Target, an HPt domain-containing protein from unclassified Desulfobacteraceae: MNLRKLSKNLGLEEEEYLELFELFVESSMEDLNKLWFAIDIASTEKVARIAHSLKGASLNLGLNEFEEIAKAIAKTARNGQLEKTAQLAKTLQEKLDNAVGC

Starting binder, a nanobody (VHH): QVQLVESGGGLVQAGGSLRLSCAASGITFSEYPMAWYRQDPGKQRALVARIFTNGLTVYDDSVKGRFTISRDNAKNTVHLQMNSLKPEDTAVYYCNAMDYPYEGNYWGQGTQVTVSS

Predicted starting complex, target first:
């Protein structure tokens, strides 16, 4: 993550951006739990709503990698590819876990 | 109360196999997605495999084709068959039961897997 570039693009100090990023990670962890549930009940509608929220939050913070994962989650769910959707959810979890460690 | 008890860990040579088992009590087992996580020293737990109530499974890329998660709802057990083990598979493995959506997660105490070269 390029904190200096990301914060500058939003007109924020690095500390301010980092606070928003930490909130994004926390909120995204909550959404990930709901996503696992939506996958378990095979609800493509719930998957799409959760993915849309994640995409929007990612875009607002300039987090391209998270935005791309969210788009892929929605697309695979719409195509009925829930095994791929679950694999993408695991990828999202890994990236969120790594962000907590940083 | 909910208890998850892991077994089947141990020391094995690279290329070998282990079968981890987790016995669950205090829950309606068939209603819980079950998973195996691993933890390396100084790191957070990482998902290795999950099996959903609908039978869907997901695996970490590093274990695909080598590990198989399964569940036996009649015996309230979840298993991880670990084949073609590598030294990098060395970790403490934890059984997990996911409680939807906000009740948290249940964890076992962990079982050590050590793969020697």
């Amino acid at each position: 993550m390029n904190l200096r570039k990301l914060s500058k693009n939003l007109g924020l100090e690095e500390e301010e951006y980092l606070e928003l990023f930490e909130l994004f990670v926390e909120s995204s962890m909550e959404d990930l739990n709901k996503l696992w549930f939506a996958i378990d009940i095979a609800s493509t509608e719930k998957v799409a709503r959760i993915a849309h929220s994640l995409k929007g939050a990612s875009l607002n913070l300039g987090l391209n990698e998270f935005e791309e994962i969210a788009k892929a989650i929605a697309k695979t769910a719409r195509n009925g590819q829930l095994e791929k959707t679950a694999q993408l959810a695991k990828t999202l979890q890994e990236k969120l876990d790594n962000a907590v460690g940083c | 109360q909910v208890q998850l008890v892991e077994s089947g860990g141990g020391l094995v040579q690279a290329g070998g196999s282990l079968r981890l088992s987790c016995a669950a009590s205090g829950i309606t087992f068939s209603e819980y997605p079950m998973a195996w996580y691993r933890q390396d020293p100084g790191k957070q737990r990482a998902l290795v495999a999950r099996i959903f109530t609908n039978g869907l499974t997901v695996y970490d890329d590093s274990v695909k084709g080598r590990f198989t998660i399964s569940r036996d709802n009649a015996k309230n057990t979840v298993h991880l068959q670990m084949n073609s083990l590598k030294p990098e598979d060395t970790a403490v493995y934890y059984c997990n039961a996911m409680d939807y959506p906000y009740e948290g997660n249940y964890w076992g105490q962990g079982t050590q897997v050590t793969v020697s070269s």

The site lies on the target's helices. Target W36 is its hub, touched by binder L47, R50, F52, V58 and M98. Nearby, target F37, I39, L82 and A86 offer more nonpolar surface, while D40, Q87 and K90 supply polar partners. Numbering is sequential along each chain, not by an antibody scheme.

All structures and binding outcomes here are computed, and none has been measured. Each variant makes one replacement in the binder and is compared with the reference, the best design so far.

## Variant 1: T53→Q

For the T53→Q variant, the predicted affinity declines sharply. In CDR2, T53 rests against target D40 and hydrogen-bonds to it through both backbone and side chain. Glutamine yields no reliable bound model. Although also polar, it is probably too long to reproduce this close fit, and T53 stays.

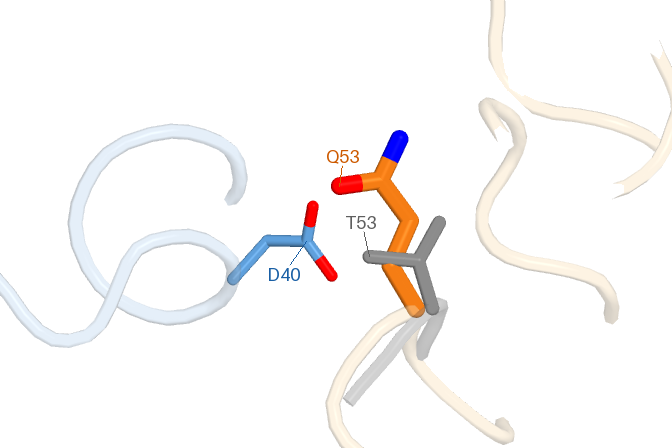
T53→Q beside target D40, with the old side chain in gray, the new one in orange and the target in blue. Throughout, dashed lines are the polar contacts of just the one model drawn; the text goes by what most predictions agree on, which may be fewer bonds.

## Variant 2: Y59→L

Y59→L leaves modelled affinity about as it is. This CDR2 residue hydrogen-bonds to target Q87 through its backbone, and leucine keeps that bond. The aromatic ring therefore seems dispensable, but with no gain the reference retains Y59.

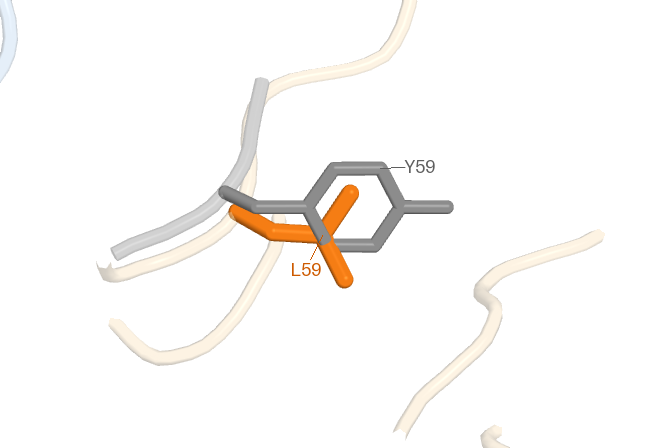
Y59→L, with no target residue near enough to be drawn.

## Variant 3: Y102→N

Computed affinity for Y102→N shows no real departure from the reference. Y102, in CDR3, lies against target K34, whereas asparagine finds no lasting partner. Meanwhile binder Y100 trades its hydrogen bond to target D40 for one to the W36 backbone. The K34 contact appears to matter little, and the reference stands.

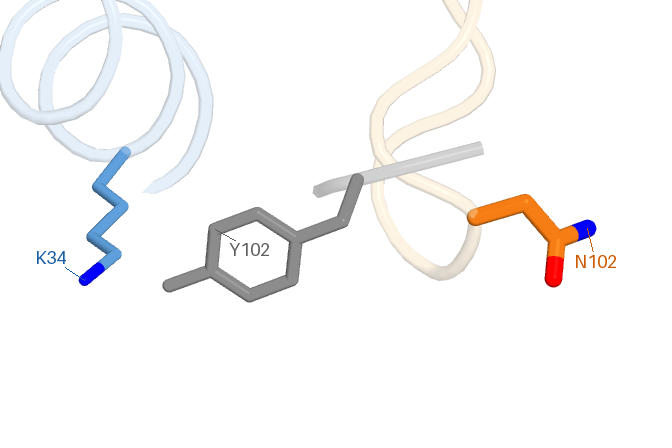
Y102→N near target K34.

## Variant 4: M98→Y

The verdict on M98→Y is reduced predicted binding. M98, in CDR3, packs against target W36, and the tyrosine variant cannot be placed with confidence. A flexible methionine may settle against the indole where a rigid, bulkier ring cannot. M98 is kept.

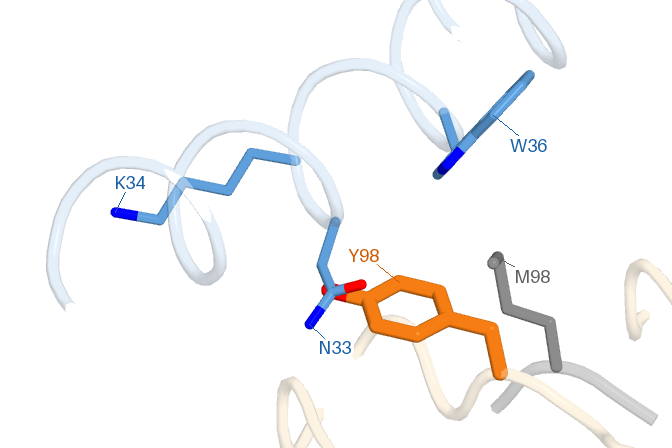
M98→Y with target N33, K34 and W36.

## Variant 5: Y59→Q

For Y59→Q, the expected result is a loss of binding relative to the reference, so Y59 remains. The backbone bond to target Q87 does not explain this, since glutamine could make it too, and the new binding geometry is uncertain. Because leucine is tolerated, a largely nonpolar side chain may help support this part of CDR2.

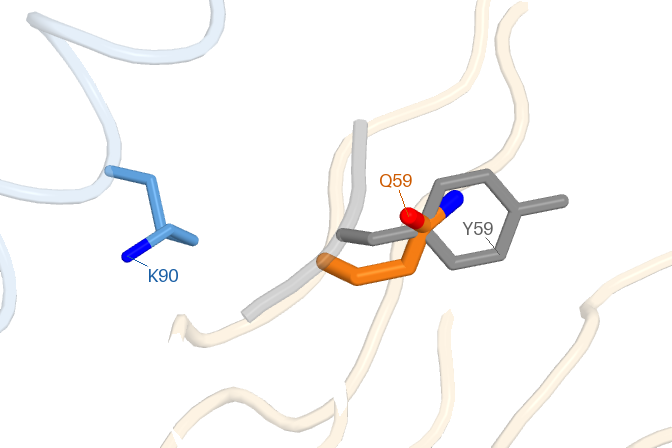
Y59→Q near target K90.

## Variant 6: Y102→W

For the Y102→W variant, the predicted affinity holds steady. Tryptophan meets target K34 as tyrosine does, and binder P33 gains contact with target D40. With both a small amide and a larger ring making little difference, position 102 looks peripheral. The replacement is not carried forward.

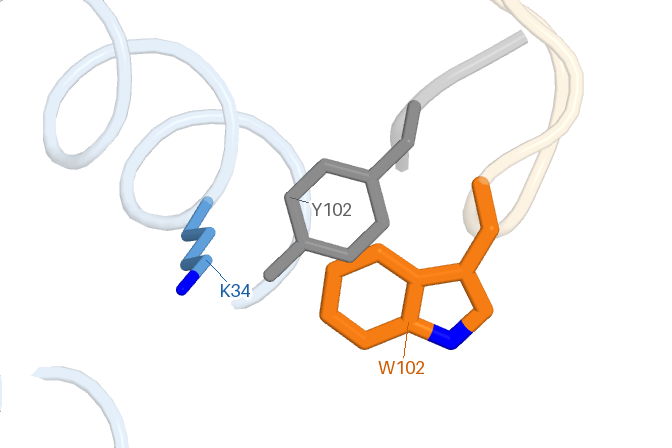
Y102→W beside target K34.

## Variant 7: V58→I

V58→I improves modelled affinity and enters the reference. In CDR2, valine touches target W36, A86, Q87 and K90, while isoleucine touches only W36 and A86. The contacts alone do not explain the gain. One possibility is that the extra carbon fills the nonpolar space between W36 and A86 more snugly.

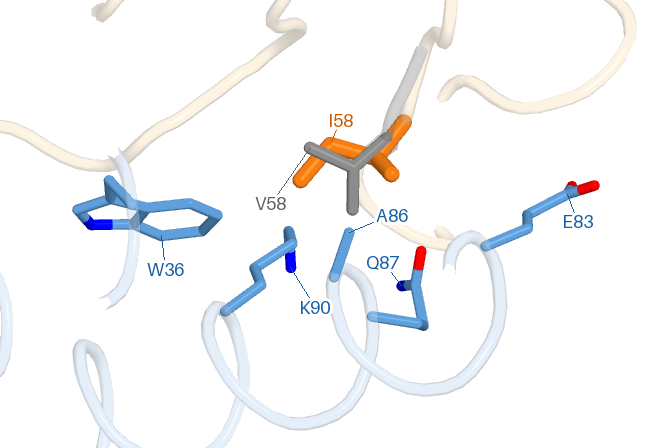
V58→I among target W36, E83, A86, Q87 and K90.

## Variant 8: Y100→V

Computed affinity for Y100→V shows a decline from the reference. There, Y100 of CDR3 spreads across target W36, F37 and D40, but with valine no dependable complex emerges. A short, branched side chain presumably cannot span the surface that the ring covers, and Y100 stays.

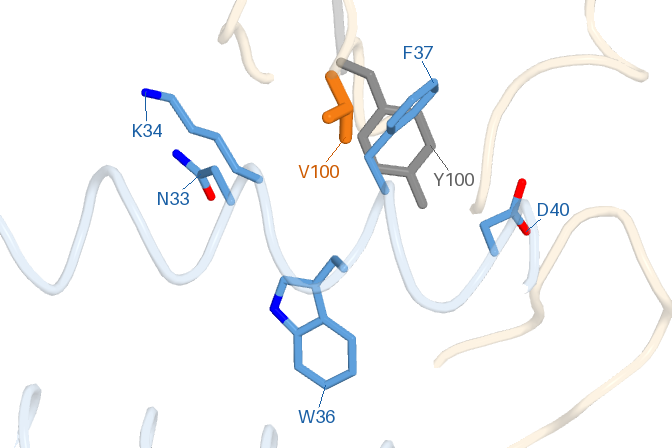
Y100→V with target N33, K34, W36, F37 and D40.

## Variant 9: L56→G

The verdict on L56→G is greatly reduced predicted binding. L56, in CDR2, leans on target E83 in the reference, and the glycine variant has no trustworthy placement. Removing the side chain likely costs that packing and may also loosen the loop. Leucine is retained.

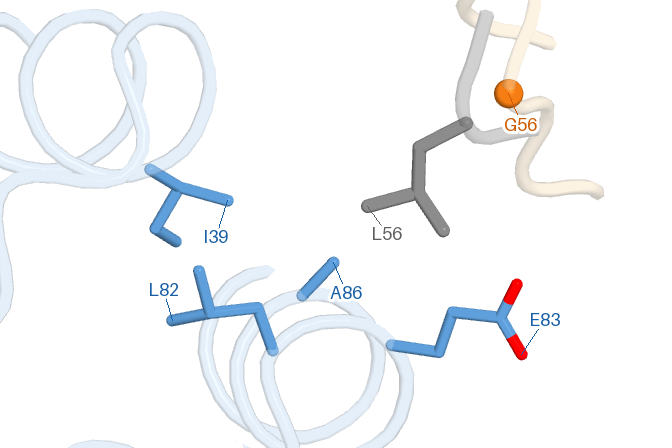
L56→G with target I39, L82, E83 and A86.

## Variant 10: P33→M

For P33→M, the expected result is a large gain in binding over the reference. Proline, in CDR1, only grazes target D40, whereas methionine packs against both D40 and W36. Its long, nonpolar side chain plausibly helps enclose the tryptophan.

Other contacts shift as well and may contribute. Binder framework residue Y37 gains a hydrogen bond to target Q93, binder N54 loses its bond to the D40 backbone, and binder Y100 no longer packs against W36 or D40. The reference now carries M33 and I58.

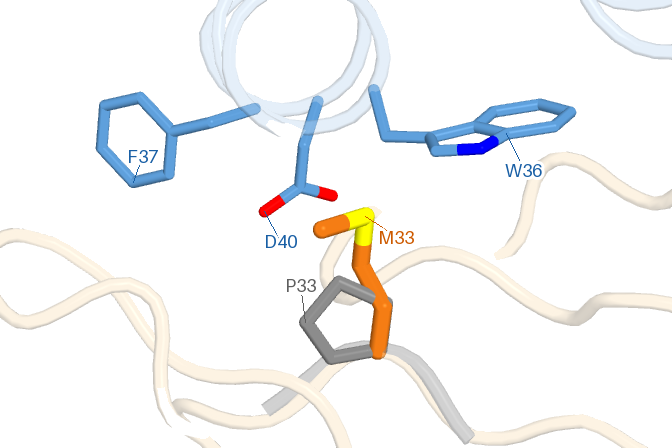
P33→M beside target W36, F37 and D40.

## Variant 11: M33→E

For the M33→E variant, the predicted affinity falls steeply. Methionine's contacts with target W36 and D40 give way to an unresolved binding mode. Glutamate has similar reach, but would bring a negative charge next to D40 and into a partly buried spot, both likely costs. M33 stays.

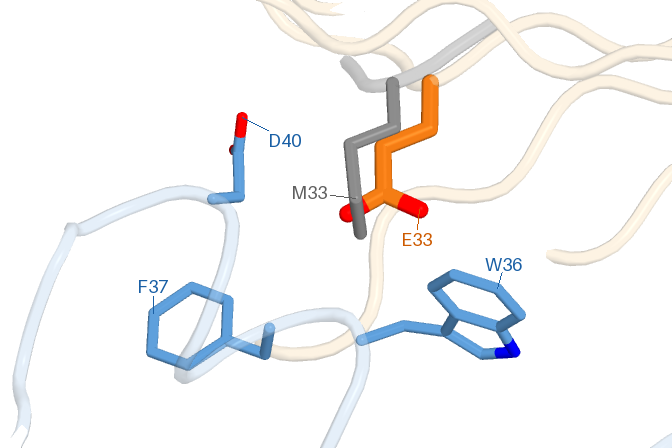
M33→E beside target W36, F37 and D40.

## Variant 12: Y100→F

Y100→F leaves modelled affinity essentially as it is, and the reference keeps tyrosine. Y100 now contacts only target F37, while phenylalanine touches target N33 and K34 as well, to no evident benefit. Together with the earlier valine result, this suggests that the ring matters and the hydroxyl does not.

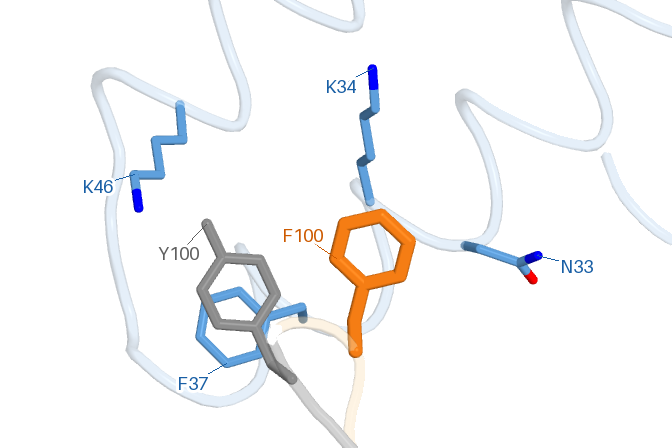
Y100→F with target N33, K34, F37 and K46.

## Variant 13: F52→H

Computed affinity for F52→H shows a large decline from the reference. F52, in CDR2, nestles among target W36, I39, D40 and A86, a mostly nonpolar patch. Histidine gives no convincing bound arrangement and is not adopted. Its ring is probably too small or too polar for this surface.

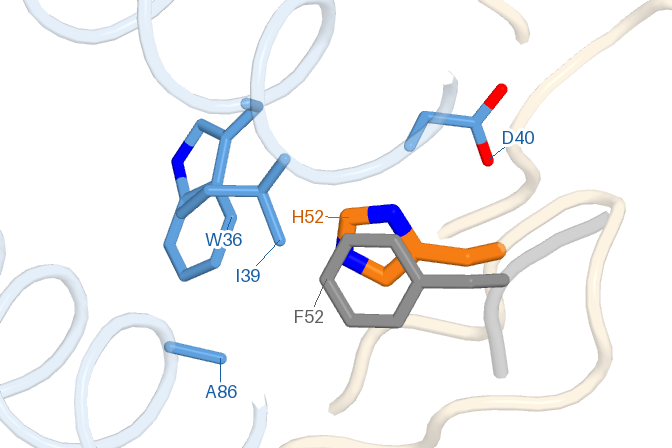
F52→H among target W36, I39, D40 and A86.

## Variant 14: F52→K

The verdict on F52→K is much weaker predicted binding. Lysine could in principle pair with target D40, but no reliable model supports this. Trading the phenyl ring for a charge beside target W36, I39 and A86 probably costs more than such a pairing could return. F52 remains.

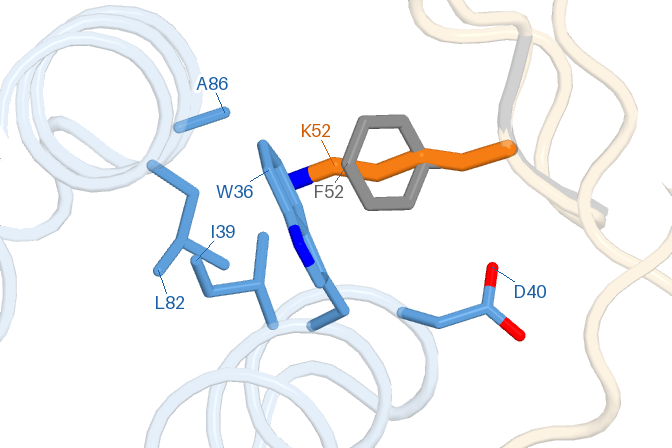
F52→K laid onto the earlier design's pose, with target W36, I39, D40, L82 and A86.

## Variant 15: F52→V

For F52→V, the expected result is a heavy loss of binding relative to the reference, which again stands. Valine is nonpolar, yet it too leaves the complex poorly defined. Hydrophobicity alone thus seems insufficient: bridging target W36, I39 and A86 appears to take the size and flat shape of phenylalanine.

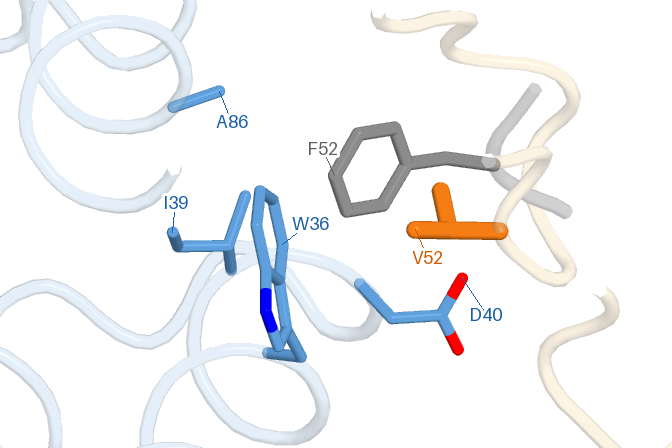
F52→V among target W36, I39, D40 and A86.

## Variant 16: L56→M

For the L56→M variant, the predicted affinity improves, and the replacement is kept. In the reference, leucine touches only target E83. Methionine also reaches target L82, restoring a contact present in the starting design. Read alongside the glycine result, this suggests that the position rewards nonpolar reach.

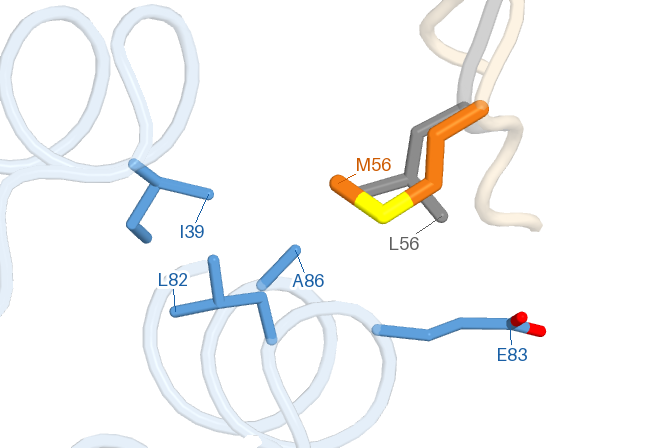
L56→M with target I39, L82, E83 and A86.

## What this target wants

The best design combines P33→M, L56→M and V58→I. It is predicted to bind far better than the starting nanobody, and its interface is modelled with confidence.

Final sequence: QVQLVESGGGLVQAGGSLRLSCAASGITFSEYMMAWYRQDPGKQRALVARIFTNGMTIYDDSVKGRFTISRDNAKNTVHLQMNSLKPEDTAVYYCNAMDYPYEGNYWGQGTQVTVSS

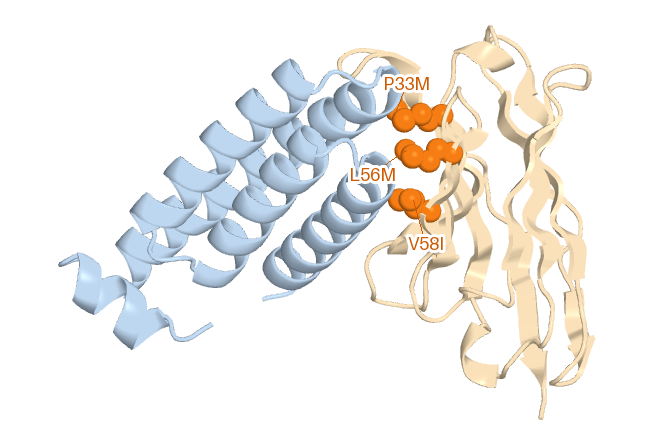
The whole final complex, with the target in pale blue, the binder in pale orange and the replaced side chains M33, M56 and I58 as orange spheres.

The predictions favor a binder that surrounds target W36, here with M33, L47, R50, F52, I58 and M98. Among the side chains tried, they prefer flexible methionine at binder positions 33 and 98, phenylalanine at 52 and isoleucine at 58. Beside this core, they favor methionine at 56 to reach target L82, and an aromatic ring at 100 against target F37.

Polar contacts frame the core. Binder T53 holds target D40 and appears to need its compact shape. Binder Y37 bonds to target Q93, and binder D60 forms a salt bridge with target K90 while lying near the like-charged E94, though neither binder position is varied. The backbone of binder residue 59 bonds to target Q87 with either tyrosine or leucine in place, and position 102 accepts both replacements tried.

The predictions argue against a negative charge at binder position 33, smaller or polar substitutes for F52, glutamine at 53 or 59, glycine at 56, tyrosine at 98 and a short side chain at 100.